Shaping a nanobody against a molybdenum cofactor guanylyltransferase

The starting design is a 120-residue nanobody that sits against a largely helical face of its target, a probable molybdenum cofactor guanylyltransferase from Bacillales. Every structure and binding outcome here comes from computation, and nothing has been measured.

Target: MNATAIILAGGKSSRMGTNKALLPMDGKPNIELIKDQLTPFFSDIIVVTNDFEAYEFLKVPMVKDEYVGKGPLAGIHTGLKNSNTETNFFVACDMPFVSGELAQYLVSLCENYDAVVPNINGTLHPLFSVFKKETLPKIEQCLQAERLRIRDFLNEVAVLFVHENDIDPVLVGNIEKVFYNMNYPVDYEKARNWLKQ

Starting nanobody: QVQLVESGGGLVQAGGSLRLSCAASGSIGLSPGMGWYRQAPGKQREVVATSSYSGSTYYADSVKGRFTISRDNDKNTVDLQMNNLKPEDTADYYCRAVILTRSGIFERYWGQGTQVTVSS

Folding the sequences together gives this model.
């Protein structure tokens, strides 16, 4: 299936004290590492950001939120609205070890569902997930009604949940690493230690 | 049809080395993931090492530092260099691959296995 990868870079990194997307990872900005992991599997990559100058170096299309200040659901809305494909993969920039292989696998599972969402060790990862463009009207209803929680949106659509045992180890290897989130400076140091291994 | 063909198994003394090789053939677009599993008698099949298309690798703790996985994306091969072998490495070794076909379908394959026996 033809799909777009959408990188969500719209949030403030207040808990980190600096822009998480631009932290150095393996000799390049984190968001560039994420883009490079997705490039072999996605011909179309879009960045959702409110700061086009910060990410111009990526040389990919950039779009900004229509629903300003309404959290990650607003980012998903803007990504879907500006995508030219029915099926779309989303990843937040706080997940530095995204697997493009897994991302494309999740896309392949979305034929008969509105969304594909990982549930790894009891934790949902809606910002490492696949959404169909046809869900856009339901997202707009949520945003207009100030129902900003992604779980509320997920309750209104047909979701395939993918658990850790549904994922072939040869596809991801270390699943803890792939789903790692950087929220605090200590998380960045752990991420850097994984890069050295 | 896609086939995985393993080679390189055999009998070796403890401390020795072996190199396993696996080649995927058939109608292949690319292989997002390839790797090696093993199954000792009476035990469940376990992952040994994996290699993604993008070059990410994983090693089970029991083999880390002794085994090295490498792959050739152009030839769709994955090799496992096994050094400093121990009797507990004795098992049937299986190649595993996830293949993305030219039609865009993800398919999963096992090789038939190759026996590795490490004598003390």
């Amino acid at each position: 299936m033809n799909a777009t990868a959408i990188i969500l870079a719209g949030g403030k990194s207040s808990r980190m004290g600096t822009n998480k997307a631009l932290l150095p990872m393996d000799g390049k900005p984190n968001i560039e590492l994420i883009k490079d992991q997705l490039t072999p599997f996605f011909s179309d990559i879009i960045v959702v950001t409110n700061d086009f100058e910060a990410y111009e170096f990526l040389k990919v299309p950039m779009v900004k939120d229509e629903y300003v200040g309404k959290g990650p659901l607003a980012g998903i809305h803007t990504g879907l609205k500006n995508s030219n494909t029915e099926t779309n993969f989303f990843v937040a920039c706080d997940m530095p070890f995204v697997s493009g292989e897994l991302a494309q696998y999740l896309v392949s599972l979305c034929e008969n569902y509105d969304a594909v969402v990982p549930n790894i060790n009891g934790t949902l990862h809606p910002l490492f997930s696949v959404f169909k463009k046809e869900t856009l009207p339901k997202i707009e209803q949520c945003l207009q009604a100030e129902r900003l929680r992604i779980r509320d949106f997920l309750n209104e659509v047909a979701v395939l949940f993918v658990h850790e045992n549904d994922i072939d180890p040869v596809l991801v290897g270390n699943i803890e690493k792939v789903f790692y989130n950087m929220n605090y400076p200590v998380d960045y140091e752990k991420a850097r230690n994984w890069l050295k291994q | 049809q896609v086939q995985l063909v393993e080679s390189g198994g055999g009998l070796v003394q403890a401390g020795g080395s072996l190199r396993l090789s696996c080649a995927a053939s058939g109608s292949i677009g690319l292989s997002p993931g390839m790797g090696w599993y093993r199954q000792a008698p009476g035990k469940q099949r376990e992952v040994v090492a994996t290699s993604s298309y993008s070059g990410s690798t994983y090693y089970a703790d029991s083999v880390k530092g002794r085994f090295t996985i490498s792959r050739d994306n152009d030839k769709n091969t994955v090799d496992l260099q096994m050094n400093n072998l121990k009797p507990e490495d004795t098992a049937d070794y299986y190649c595993r691959a996830v293949i993305l076909t030219r039609s865009g379908i993800f398919e999963r394959y096992w090789g038939q296995g190759t026996q590795v026996t490490v004598s003390s």

Numbering runs sequentially along each chain, without an antibody scheme. In the binder's CDR1, Leu30 rests on target Phe41, and Pro32 on target Glu101 and Leu171. In CDR2, Ser52, Ser54 and the Tyr53 backbone hydrogen-bond to that same glutamate. In CDR3, Arg96 forms a salt bridge with target Asp168 and joins Thr50 and Val98 around target Val170, while Phe106 lies along a target helix.

Each step changes the template, meaning the best design so far, and is compared with it.

1. Q: Is Gly33His predicted to be enhancing, neutral or detrimental for affinity? A: Strongly detrimental. Gly33 in CDR1 just grazes target Val170, and with histidine there the complex cannot be modelled reliably. The likely reason is that the spot has little room for a side chain. The template stays.

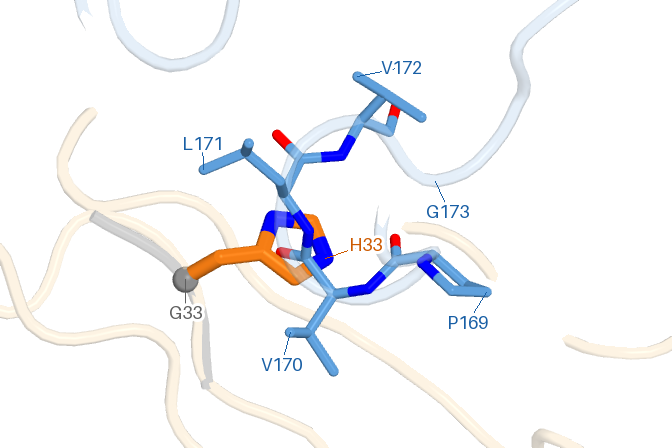
Gly33His overlaid on the template's pose near target Val170 and Leu171, with the old side chain gray, the new one orange and target residues blue. Only one of the repeated predictions is pictured each time, with dashes for its possible hydrogen bonds; the text follows the consensus of the predictions, so the two can differ.

2. Q: Does Thr50Phe/Ser54Asn weaken or strengthen the predicted association? A: It weakens it greatly, and the pair is dropped. In CDR2, Thr50 sits against target Val170 and Ser54 hydrogen-bonds to target Glu101. The variant has no dependable placement. The ring may crowd the valine, or asparagine may spoil the bonding geometry.

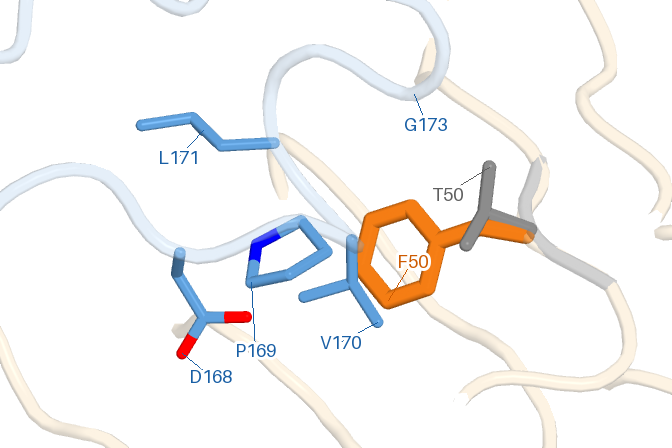
Thr50Phe overlaid on the template's pose, beside target Pro169 and Val170.

3. Q: Tyr58Asp/Ile105Tyr: good idea or bad idea for binding? A: Good idea; predicted affinity rises, and this becomes the template. Asp58 in CDR2 keeps the tyrosine's contacts with target Gly173 and Asn174. In CDR3, Ile105 has no lasting contact, whereas its replacement brushes target Glu111. Binder Leu100 also settles against target Gln104. These modest shifts don't reveal which change helps.

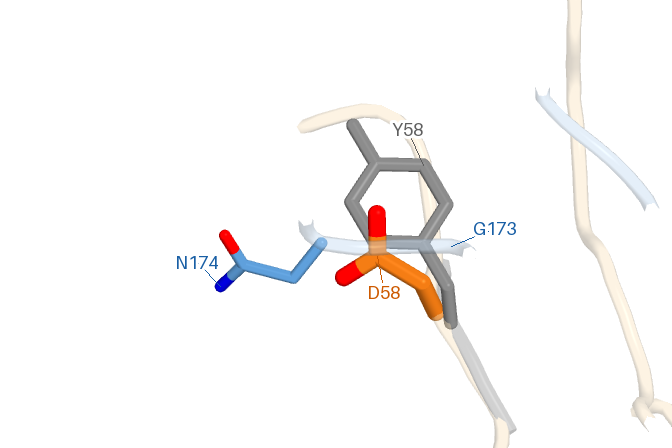
Tyr58Asp beside target Gly173 and Asn174.

4. Q: Good or bad for predicted binding: Pro32Phe/Arg96Pro? A: Very bad, so the template stands. Phe32 keeps the proline's partners and adds target Phe41 and Gln104. Pro96 still meets target Val170, but the salt bridge to Asp168 is gone, as is binder Arg108's hydrogen bond to target Tyr105. The lost polar contacts may outweigh the extra packing.

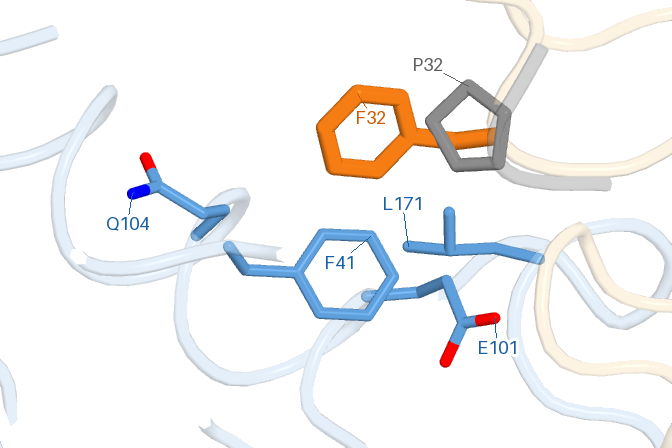
Pro32Phe among target Phe41, Glu101, Gln104 and Leu171.

5. Q: What is the verdict on Gly33Pro/Ser103Asn: tighter, looser or the same? A: Far looser in the prediction, and neither change is kept. No trustworthy complex emerges. Ser103 in CDR3 has no regular target contact to lose, so suspicion falls on position 33 beside target Val170. As with histidine, the space or backbone freedom of glycine may be missed.

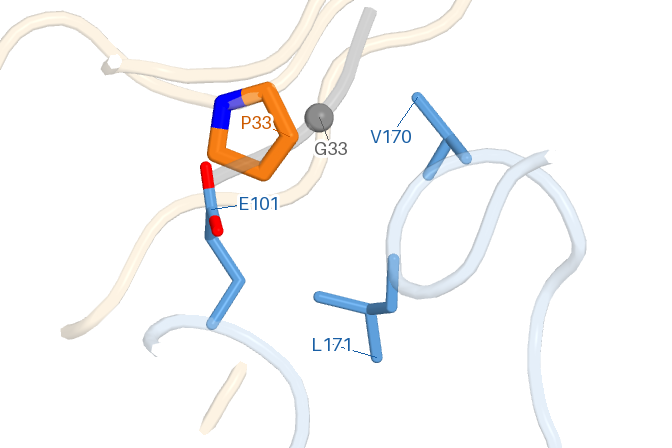
Gly33Pro near target Glu101, Val170 and Leu171.

6. Q: How does Arg96Asn/Gly104Val classify: enhancing, neutral or detrimental? A: Severely detrimental to computed affinity, leaving the template as it is. The binder's position becomes uncertain. Neutral, shorter asparagine cannot reproduce the salt bridge to target Asp168, and valine adds bulk where CDR3's Gly104 skims target Ser108. Either could contribute.

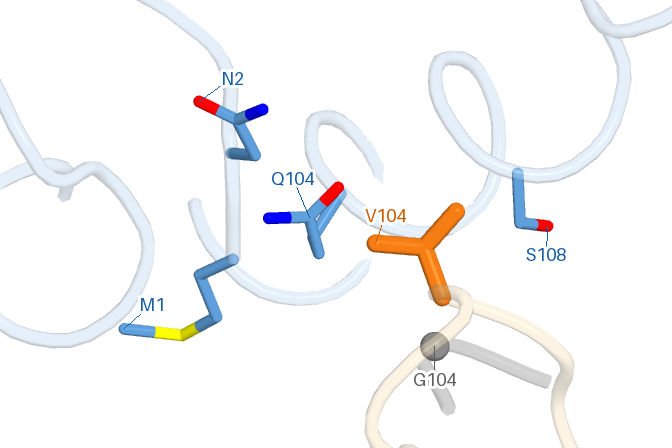
Gly104Val near target Met1, Gln104 and Ser108.

7. Q: Does Ser52Thr weaken or strengthen the modelled association? A: It strengthens it, and Thr52 enters the template. This CDR2 position trades a hydrogen bond to target Glu101 for packing against Glu101 and Val172. Threonine's extra methyl group plausibly fills a small gap, while binder Tyr53 and Ser54 still bond to the glutamate.

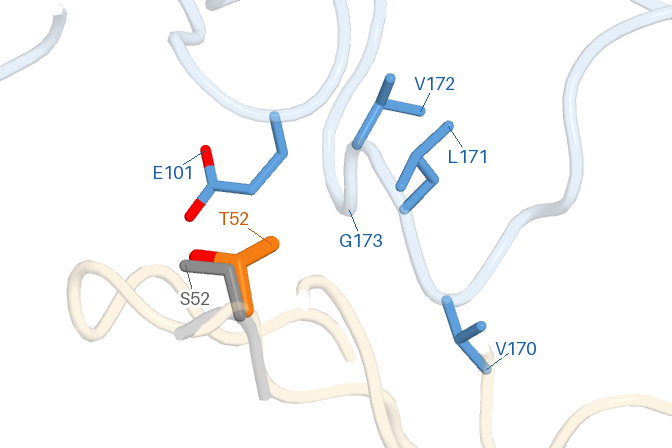
Ser52Thr beside target Glu101 and Val172.

8. Q: Is Ser51Ile a good idea or a bad one? A: Neither, really; predicted binding holds steady, and Ser51 stays. Both residues at this CDR2 position only graze target Val170, so the added hydrophobic bulk apparently finds little to cover. Neighbouring Thr52 loses touch with target Val172, without a clear cost.

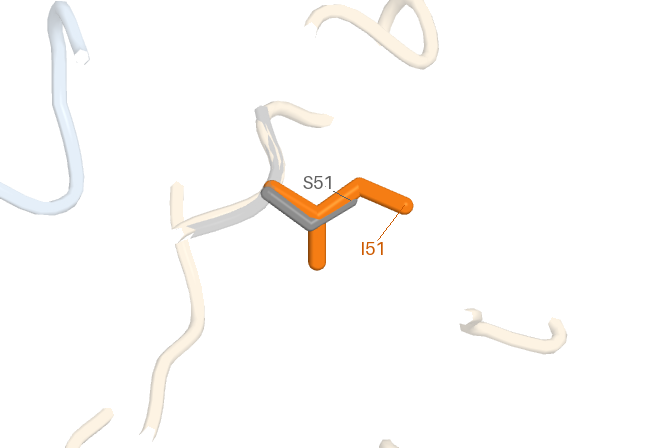
Ser51Ile, with no target residue close enough to be drawn.

9. Q: Good or bad for computed binding: Thr52Leu? A: Bad, so Thr52 remains. Leucine keeps target Glu101 but meets Leu171 instead of Val172. The binder's framework gains contacts through Tyr37 and Val47, yet its Pro32 loses target Leu171 and its Arg96 loses target Val170. Leucine seems too large for a space that suits threonine, nudging the interface around.

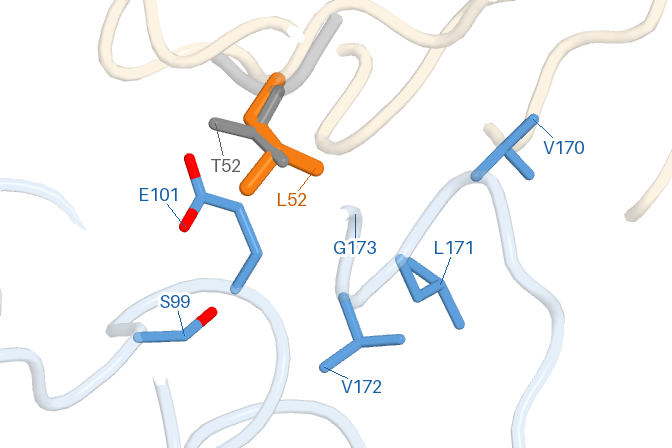
Thr52Leu near target Glu101, Leu171 and Val172.

10. Q: Tighter, looser or the same with Leu30Met/Arg108Phe? A: Tighter, by prediction, and both join the template. Met30 keeps leucine's contact with target Phe41. In CDR3, Arg108 has been hydrogen-bonding to target Tyr105 and by now also forms a salt bridge with Asp168. Phe108 instead lies against both, plus Val170. Framework Tyr37 gains hydrogen bonds to target Asp168 and the Val170 backbone, and Val47 meets target Pro169, though some loop packing is lost. A ring plausibly suits this partly hydrophobic patch, but its effect is not separated from methionine's.

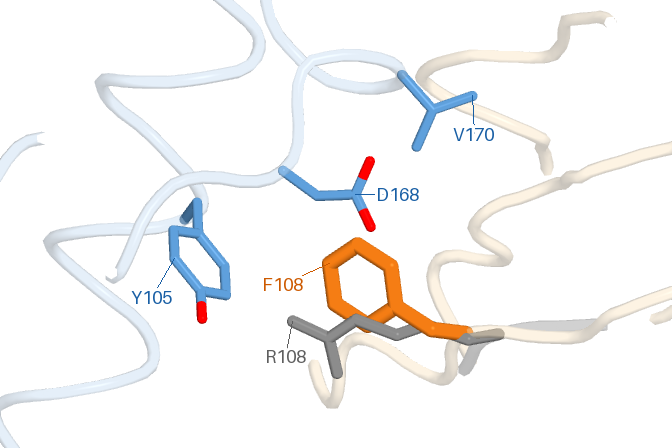
Arg108Phe against target Tyr105, Asp168 and Val170.

11. Q: Is Val98Ala/Leu100Gly enhancing, neutral or detrimental for predicted affinity? A: Detrimental, and the pair is set aside. In CDR3, valine's firm contact with target Val170 fades to alanine's light touch on Val170 and Leu171. Gly100 loses leucine's slight contact with target Gln104. Binder Tyr105 gains a hydrogen bond to target Glu111, which apparently cannot make up for the thinner hydrophobic cover.

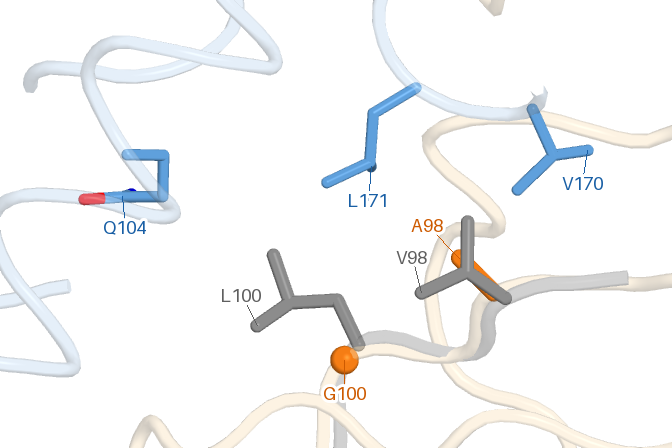
Val98Ala and Leu100Gly near target Gln104, Val170 and Leu171.

12. Q: Does Thr50Gly/Asp58Tyr weaken or strengthen the expected association? A: It does neither, so the template carries on. Gly50 gives up most of threonine's contact with target Val170. The restored Tyr58 keeps target Gly173 and exchanges Asn174 for Pro169. Other contacts come and go, and gains may be offsetting losses.

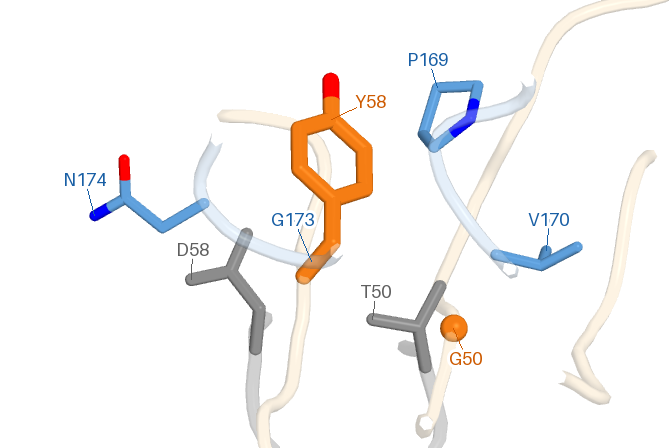
Thr50Gly and Asp58Tyr near target Pro169, Val170, Gly173 and Asn174.

13. Q: How about Arg96Pro/Gly104Leu: good idea or bad? A: Bad idea; predicted binding drops sharply, and both are discarded. No credible arrangement is found. Leucine replaces a glycine lying close to target Met1 and Ser108, and proline removes the charge that pairs with target Asp168. Losing Arg96 is the common thread with steps 4 and 6, though it is never changed alone.

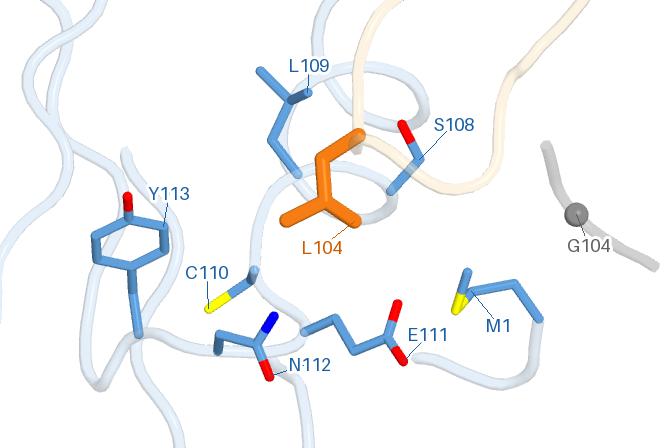
Gly104Leu overlaid on the template's pose, near target Met1 and Ser108.

14. Q: Good or bad for modelled binding: Val98Ile? A: Neither good nor bad, and Val98 stays. Isoleucine holds target Val170 and adds Leu171, but binder Phe106 loses Leu171, while binder Phe108 and Tyr37 lose their contacts with Val170. The extra carbon seems to redistribute packing without improving it.

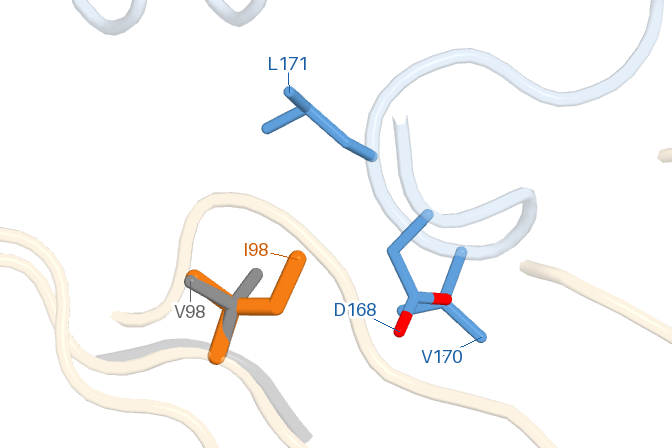
Val98Ile beside target Asp168, Val170 and Leu171.

15. Q: What is the verdict on Gly104Lys/Tyr105Glu: tighter, looser or the same? A: About the same in the prediction, so the template is unchanged. Lys104 reaches target Met1, which glycine only skims, and Glu105 gives up tyrosine's faint contact with target Glu111. This edge of CDR3 can evidently accept a long side chain, which points further toward Arg96 in steps 6 and 13.

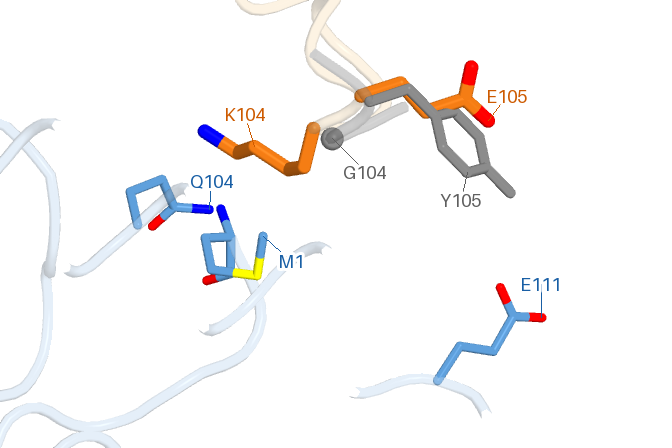
Gly104Lys and Tyr105Glu near target Met1, Gln104 and Glu111.

The best design overall comes from step 10 and carries Leu30Met/Ser52Thr/Tyr58Asp/Ile105Tyr/Arg108Phe. It is predicted to bind far better than the start, with a confidently modelled interface.

Final nanobody: QVQLVESGGGLVQAGGSLRLSCAASGSIGMSPGMGWYRQAPGKQREVVATSTYSGSTDYADSVKGRFTISRDNDKNTVDLQMNNLKPEDTADYYCRAVILTRSGYFEFYWGQGTQVTVSS

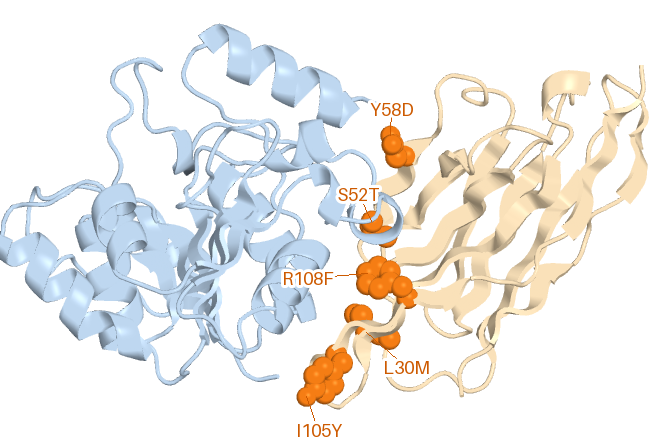
The whole final complex, with the target pale blue, the binder pale orange and side chains that differ from the start as orange spheres.

So what does this target want? Around its Asp168 and Val170, the predictions favor a binder with positively charged Arg96, hydrogen-bonding Tyr37 and a medium-sized hydrophobic residue, valine or isoleucine, at 98. Around its Glu101, they favor compact threonine at binder position 52, with hydrogen bonds from Ser54 and the Tyr53 backbone. The best model also covers target Phe41 with Met30 and Tyr53, and target Tyr105 with the rings of Phe106 and Phe108. Binder positions 51, 58, 104 and 105 appear more forgiving.

The predictions argue against replacing the binder's Gly33 or enlarging position 52 to leucine. On the evidence of paired changes, they also discourage removing Arg96, putting a ring at 50 alongside asparagine at 54, and trimming 98 and 100 together.